# Designing a minibinder against a RelE/ParE family toxin

The target is a type II toxin-antitoxin system RelE/ParE family toxin from Paraglaciecola.

Target sequence: MVQYFTVNISEGAKQDLENIFDYIFNNSKNFSIASNFVLKLNKALVKSLSFSPTKHPIYKNKIRKFIYPQNTNYVAYFEIFDETKEVIIHIITDTKQYTRYMNLS

Starting binder sequence: MKKEKLKKIIKEILISQLEFILRLFEKYAKRLKEMPGGGSSSEYKKFMEMVKKLKKLLEIIKKQ

The two are predicted to dock like this:
Amino acid sequence: MVQYFTVNISEGAKQDLENIFDYIFNNSKNFSIASNFVLKLNKALVKSLSFSPTKHPIYKNKIRKFIYPQNTNYVAYFEIFDETKEVIIHIITDTKQYTRYMNLS
Amino acid sequence: MKKEKLKKIIKEILISQLEFILRLFEKYAKRLKEMPGGGSSSEYKKFMEMVKKLKKLLEIIKKQ
């Protein structure tokens, strides 16, 4: 039986996606370009982390790192709760920015 | 049971995508409303109608 996880994007990570949208929108002045980018990223996160989230390497303690294959400048930090079969995405960020992942505990 | 697992995954992806696009639409609607006369504009009103329809669709999908 293939194990399936419910992927929950935290409010902080949802705000991270909004900030990524703003960044792309401000540069492109194009709603479709910015929205399509973040929707593809959101879809990839949910799809990839629903199946075998343990294939992604541990970054620090219980936090694992997802690297977005279509644009490796973007990463997500997430945690697996095997007891409830949940994945919580804590942070989604551009690797070129100083981010709040420095405060992961 | 491949079909039921696939249906569950597709539903979760759909819900996640709809929730996120709704956040973007609400953010964009706020920008339109803050423009001079924006809260009365036909563009703002059409956009808010889409937001309302999206919220109803999302509620229906979550109940299934």
């Amino acid at each position: 039986m293939v194990q399936y996880f419910t992927v929950n994007i935290s409010e902080g990570a949802k705000q991270d996606l909004e900030n990524i949208f703003d960044y792309i929108f401000n540069n492109s002045k194009n709603f479709s370009i910015a929205s399509n980018f973040v929707l593809k990223l959101n879809k990839a996160l949910v799809k990839s982390l629903s199946f075998s989230p343990t294939k992604h390497p541990i970054y620090k303690n219980k936090i694992r790192k997802f690297i977005y294959p279509q644009n490796t400048n973007y990463v997500a930090y997430f945690e697996i709760f095997d007891e409830t079969k949940e994945v919580i995405i804590h942070i989604i960020t551009d690797t070129k920015q100083y981010t709040r992942y420095m405060n992961l505990s | 049971m491949k079909k039921e697992k696939l249906k569950k995954i597709i539903k979760e992806i759909l819900i996640s995508q709809l929730e996120f696009i709704l956040r973007l639409f609400e953010k964009y609607a706020k920008r339109l409303k803050e423009m001079p006369g924006g809260g009365s504009s036909s563009e703002y009103k059409k956009f808010m109608e889409m937001v309302k329809k999206l919220k109803k669709l999302l509620e229906i999908i979550k109940k299934q």

All structures and outcomes here are computed predictions, not measurements, and real binding may differ.

## 1. M1Q and R31Y

Following M1Q and R31Y, how does the binder compare with the starting design, our first reference?

It is predicted to bind better and becomes the reference. Binder position 1 makes no steady contact either way. On the first helix, R31 forms a salt bridge with target D22 and rests against target F25; Y31 gives up the bridge and keeps the packing. An aromatic neighbour may suit that phenylalanine, but the binder also gains contacts with target Y4, S50 and F51, and neither replacement is tested alone.

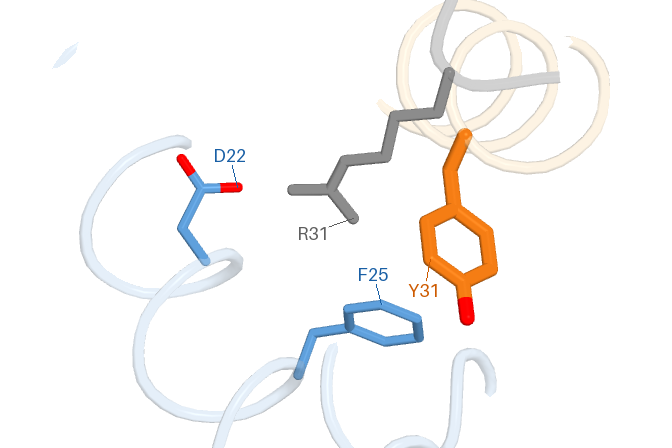
R31Y beside target D22 and F25, with the old side chain gray, the new one orange and the target's residues blue. In every panel, a dashed line is a polar contact in that particular model; the description keeps to bonds found in a majority of the models.

## 2. F20Y

True or false: do the F20Y variant and the reference bind about equally?

False; the variant is predicted to bind far worse and is dropped. Binder F20 sits against target L17, V38 and L39, whereas the tyrosine variant cannot be placed reliably on the target. The added hydroxyl probably finds too little room, or no hydrogen-bond partner, among these nonpolar side chains.

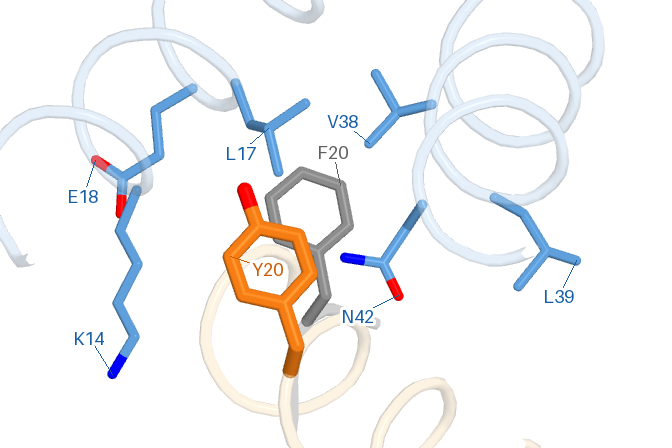
F20Y with target L17, V38, L39 and N42.

## 3. S16L

Would you keep the S16L variant or drop it?

Keep it as the new reference; predicted binding improves. In the first helix, binder S16 hydrogen-bonds to target N42, while L16 lies against target V7 and V46. Binder I13 also reaches target S50 and F51, though binder Q17 loses its bond to the backbone of target K43. Covering the valines with a nonpolar side chain appears to be worth more than the lost hydrogen bonds.

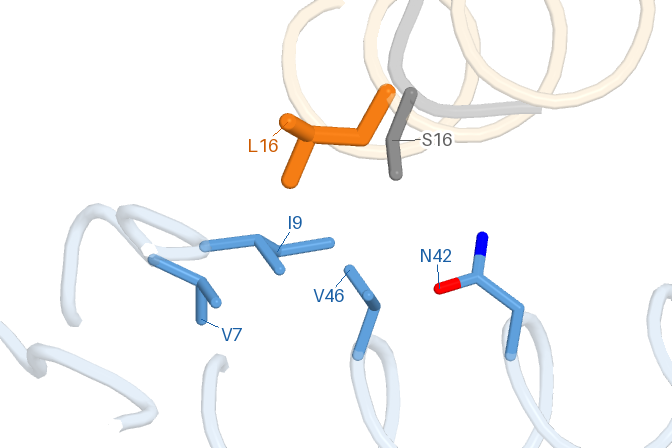
S16L among target V7, I9, N42 and V46.

## 4. I21M, R23Q and Y28N

Relative to the reference, is the variant with I21M, R23Q and Y28N a tighter or a looser binder?

Much looser, by prediction, so it is discarded. In the reference, binder I21 touches target L39, binder R23 forms salt bridges with target E11 and E18, and binder Y28 lies against target F25 and F31. The variant has no dependable binding arrangement. Losing an aromatic ring and a positive charge could both hurt, but the blame cannot be divided.

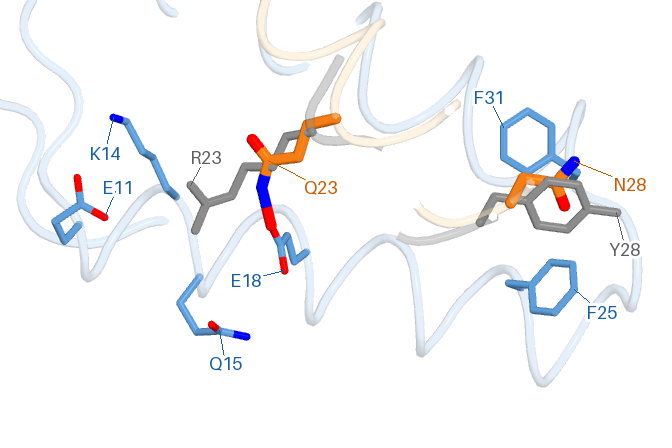
R23Q and Y28N with target E11, K14, E18, F25 and F31.

## 5. E12Q and R23K

Does the variant with E12Q and R23K bind more tightly than the reference?

Yes, it is predicted to, and it becomes the reference. Binder Q12 keeps the hydrogen bond that E12 makes to target T6. Binder K23 still touches target E18, but lacks the arginine's salt bridges and no longer crowds the positive charge of target K14. Binder L24 adds contact with target F31. Relief from repulsion may contribute, although the two replacements arrive together.

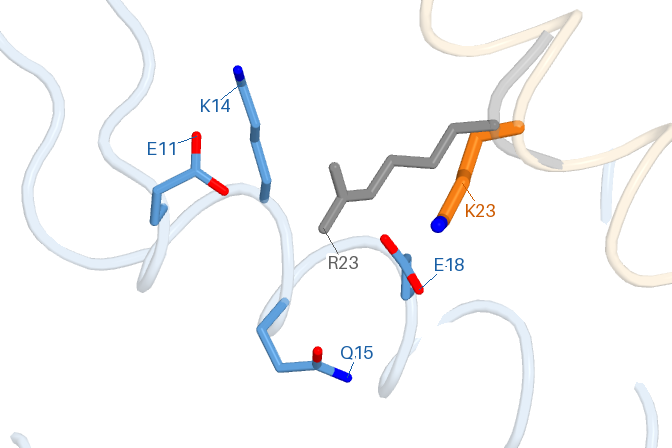
R23K near target E11, K14, Q15 and E18.

## 6. L6M

Does the L6M variant hold on to the target more tightly?

Seemingly not; its predicted grip stays similar, and the reference stands. Near the start of the helix, binder L6 touches target Y4 and F51, while M6 touches only Y4. This suggests that reaching F51 from here is dispensable, perhaps because binder I9 also covers it.

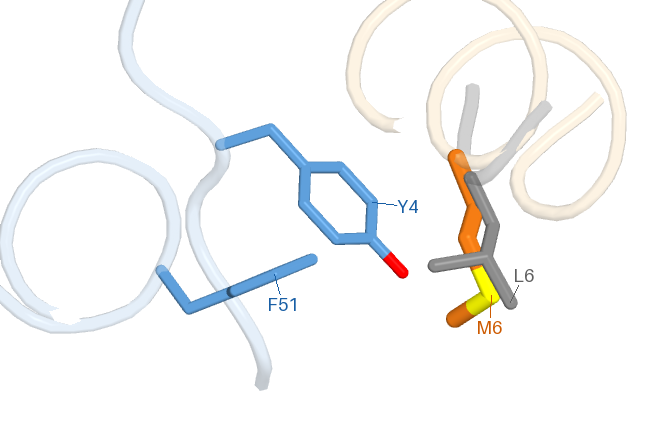
L6M beside target Y4 and F51.

## 7. K3A and E4P

Following K3A and E4P, how does the binder compare with the reference?

It is expected to bind comparably, so neither replacement is adopted here. Both positions lie in the binder's opening loop and have no lasting contact with the target before or after, which fits the unchanged outcome.

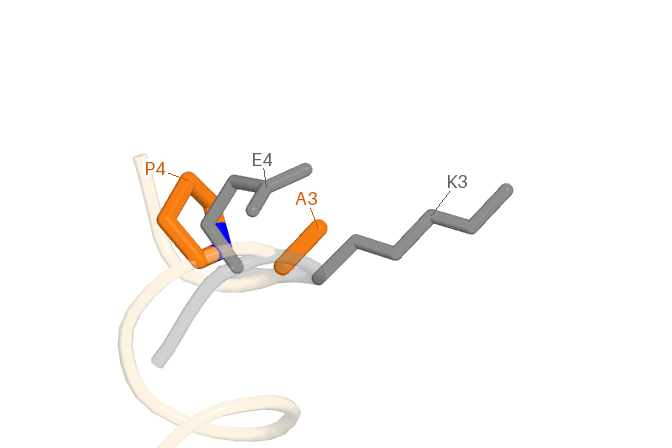
K3A and E4P, with no target residue close enough to be drawn.

## 8. K5E and Q17D

Is it true that the variant with K5E and Q17D binds about as well as the reference?

No; predicted binding is far worse, and the variant is rejected. Binder position 5 touches target Y4 as either residue. Binder Q17 hydrogen-bonds to target N42 and the backbone of target L39, and leans on target K43; D17 retains only the N42 bond. Aspartate is shorter and cannot donate a hydrogen bond as glutamine's amide does, making it the likelier culprit, though the charge reversal at position 5 may contribute.

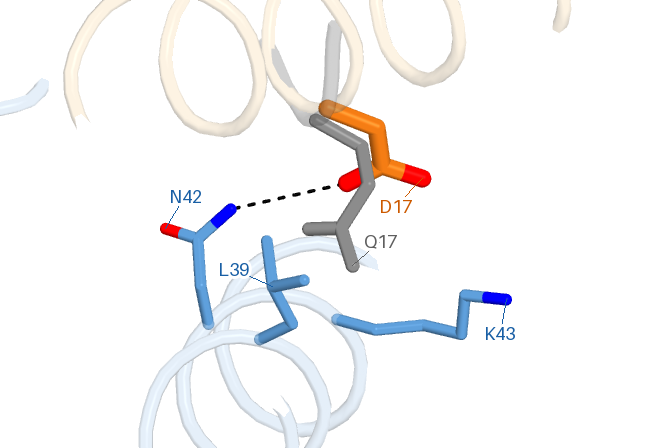
Q17D with target L39, N42 and K43.

## 9. E4P and Y28W

Would you keep or drop the variant with E4P and Y28W?

Drop it; modelled binding suffers. Binder W28 meets target F25 and F31 just as Y28 does, and binder P4 newly touches target K85. At the same time, binder K5 loses target Y4 and binder Q12 loses its bond to target T6. Since E4P does no evident harm in design 7, the bulkier ring may be shifting the helix.

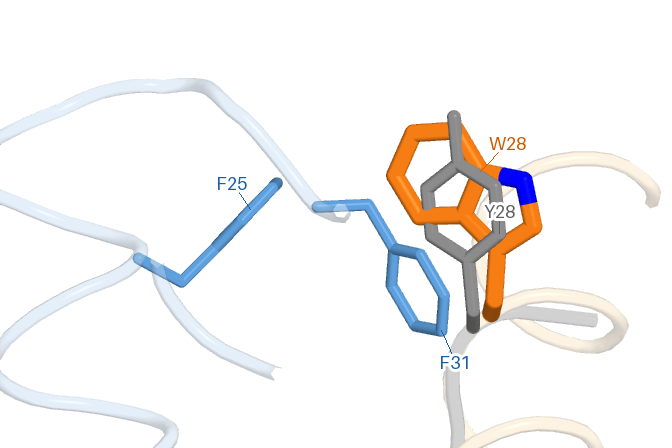
Y28W against target F25 and F31.

## 10. I21F and L24M

Do I21F and L24M make a tighter or a looser binder than the reference?

A much looser one, according to the prediction, and it is set aside. Binder I21 rests on target L39, and binder L24 nestles among target F21, F31, S35, V38 and L39. With both replaced, no convincing complex emerges. The new side chains are still hydrophobic, so shape probably matters in this closely packed area.

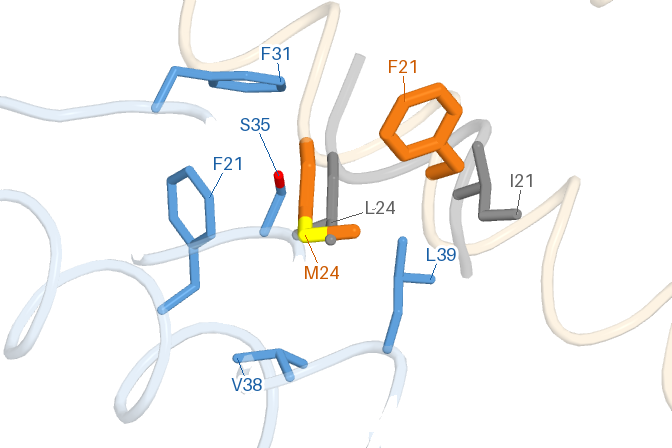
I21F and L24M with target F21, F31, S35, V38 and L39.

## 11. L24I and K27Q

Does the variant with L24I and K27Q bind more tightly than the reference?

No; predicted binding is far weaker, and the reference stays. Binder I24 keeps target F21 and F31 but loses S35, V38 and L39, perhaps because isoleucine branches closer to the backbone. Binder Q27 still touches target E18, yet gives up the lysine's packing on target F21 and salt bridges with target E18 and D22. Binder Q12 also loses its bond to target T6. Either replacement could account for the decline.

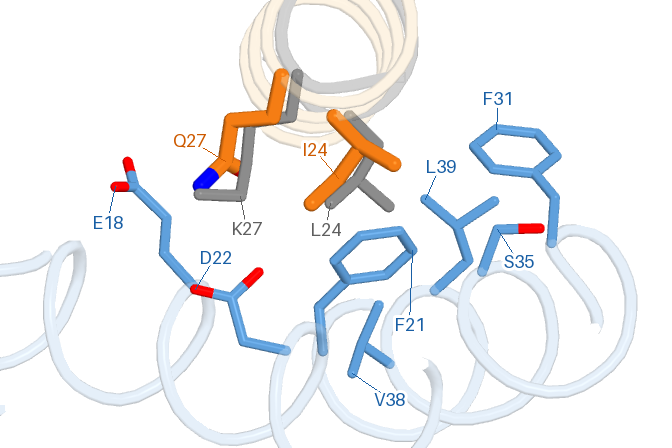
L24I and K27Q with target E18, F21, D22, F31, S35, V38 and L39.

## 12. L6V and Y28F

Does the variant with L6V and Y28F hold on more tightly?

Seemingly not; its modelled grip loosens, and it is dropped. Binder V6 keeps target Y4 and loses F51, while binder F28 preserves the packing on target F25 and F31. Design 6 loses the same F51 contact without penalty, so the contacts do not explain this result.

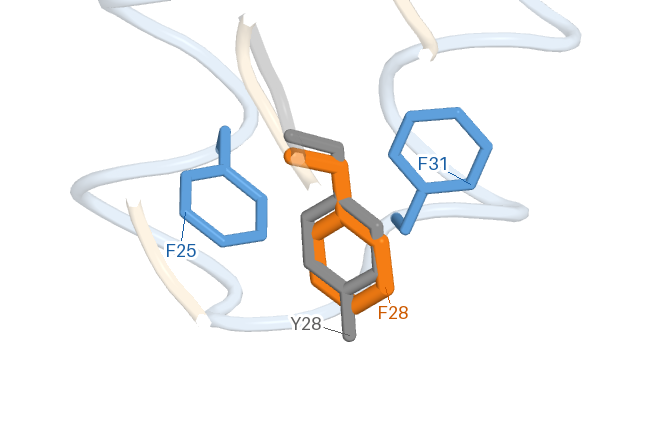
Y28F beside target F25 and F31.

## 13. E4P, I9V and F25W

Following E4P, I9V and F25W, how does the binder compare with the reference?

It is predicted to bind better and takes over as the reference. Binder P4 has no steady contact, V9 keeps the isoleucine's contacts with target Y4 and F51, and W25 keeps the phenylalanine's contact with target F31.

The differences appear nearby. Binder Q12 now rests on target T6 and moves its hydrogen bond to the backbone of target V7. Binder I13 trades target V46 for K47, and binder K5 slips from target Y4. The helix may be settling more favorably, but no single replacement can be credited.

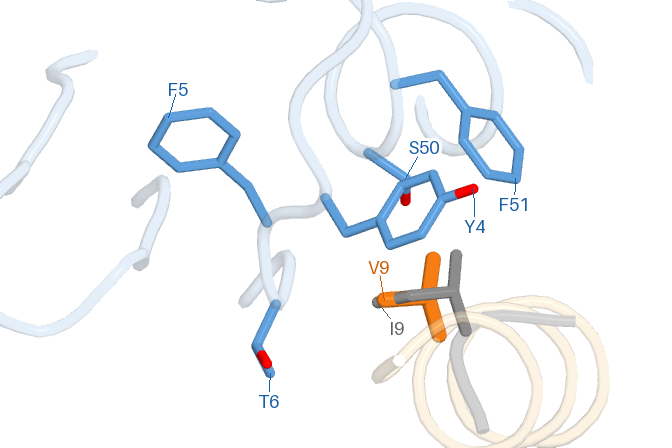
I9V near target Y4, T6, S50 and F51.

## 14. L16F and F20M

True or false: do the variant with L16F and F20M and the reference bind about equally?

True, by prediction, so the reference is retained. Binder F16 keeps the leucine's contacts with target V7, I9 and V46, and adds packing and a backbone hydrogen bond with target N42. Binder M20 covers target L17, V38, L39 and N42, as F20 does. Both sites seem to accept other nonpolar side chains, at least in this combination.

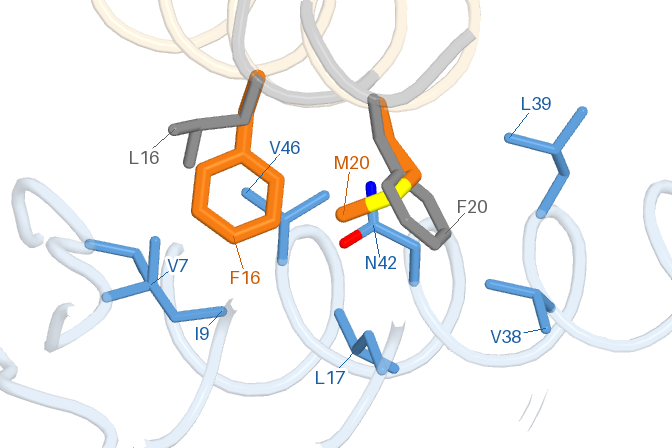
L16F and F20M with target V7, I9, L17, V38, L39, N42 and V46.

## 15. V9P, Q12V and Y28E

Would you keep the variant with V9P, Q12V and Y28E?

No, drop it; predicted binding suffers badly, and its position on the target becomes uncertain. Each replacement is a plausible cause. Proline can disrupt the helix where binder V9 meets target Y4 and F51. Valine cannot make binder Q12's side-chain hydrogen bond to target V7, and glutamate at binder position 28 puts a charge beside target F25 and F31.

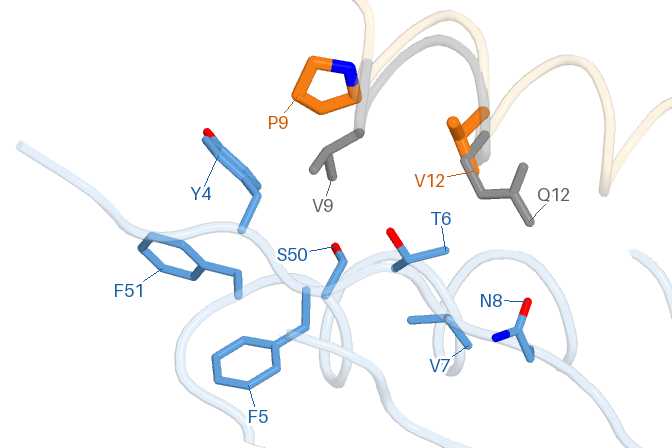
V9P and Q12V near target Y4, T6, V7 and F51.

## 16. K5H and F20I

Relative to the reference, is the variant with K5H and F20I tighter or looser?

Neither; predicted affinity is about the same, and the reference stays. Binder H5 rests on target Y4, which K5 only grazes. Binder I20 keeps target L17, V38 and N42 but loses L39. Together with designs 2 and 14, this suggests that position 20 needs a nonpolar side chain more than an aromatic one.

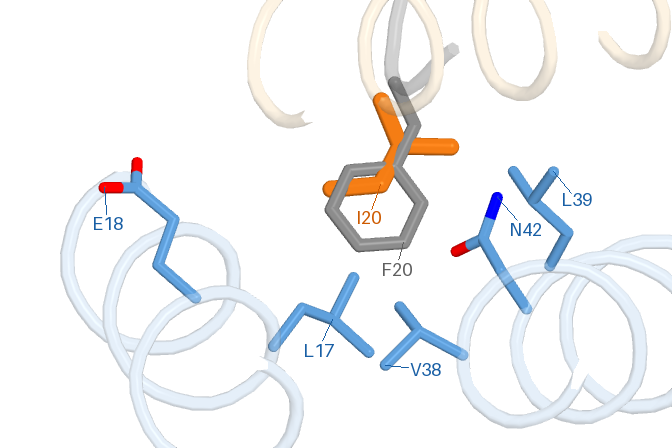
F20I with target L17, V38, L39 and N42.

## What does this target want from a binder?

The best overall is design 13, which carries M1Q, E4P, I9V, E12Q, S16L, R23K, F25W and R31Y. It is predicted to bind far better than the start, with a confidently modelled interface.

Final binder sequence: QKKPKLKKVIKQILILQLEFILKLWEKYAKYLKEMPGGGSSSEYKKFMEMVKKLKKLLEIIKKQ

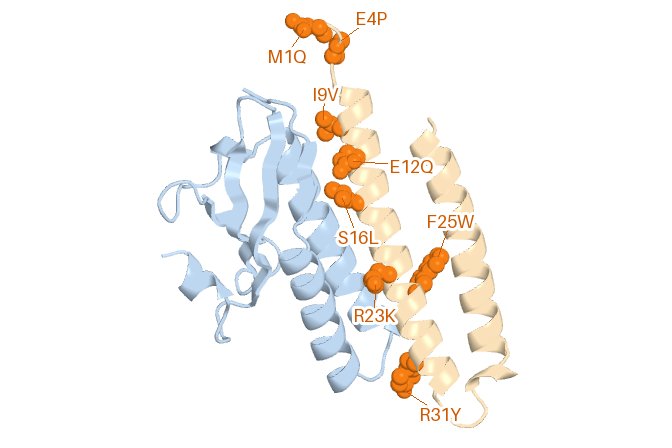
The final complex, with the target pale blue, the binder pale orange and side chains that differ from the start as orange spheres.

The predictions favor a long helix with a mostly nonpolar face. At one end, binder positions 6, 9 and 13 cover target Y4 and F51. In the middle, position 16 wants a sizeable hydrophobic residue against target V7, I9 and V46, and position 20 takes phenylalanine, or apparently methionine or isoleucine, against target L17 and V38. Further along, binder I21 and L24 meet target L39, while binder W25, Y28 and Y31, helped by F47 on the second helix, cover the patch formed by target F25 and F31.

The favored polar residues are glutamines at binder positions 12 and 17, which hydrogen-bond to the target's backbone, and lysine at 27, facing target E18 and D22. Salt bridges from binder positions 23 and 31 appear dispensable.

The clearest thing to avoid is tyrosine at binder position 20. The predictions also discourage proline at 9 and changes to binder Q17, I21, L24, K27 or Y28, although each of these is tried only alongside other replacements.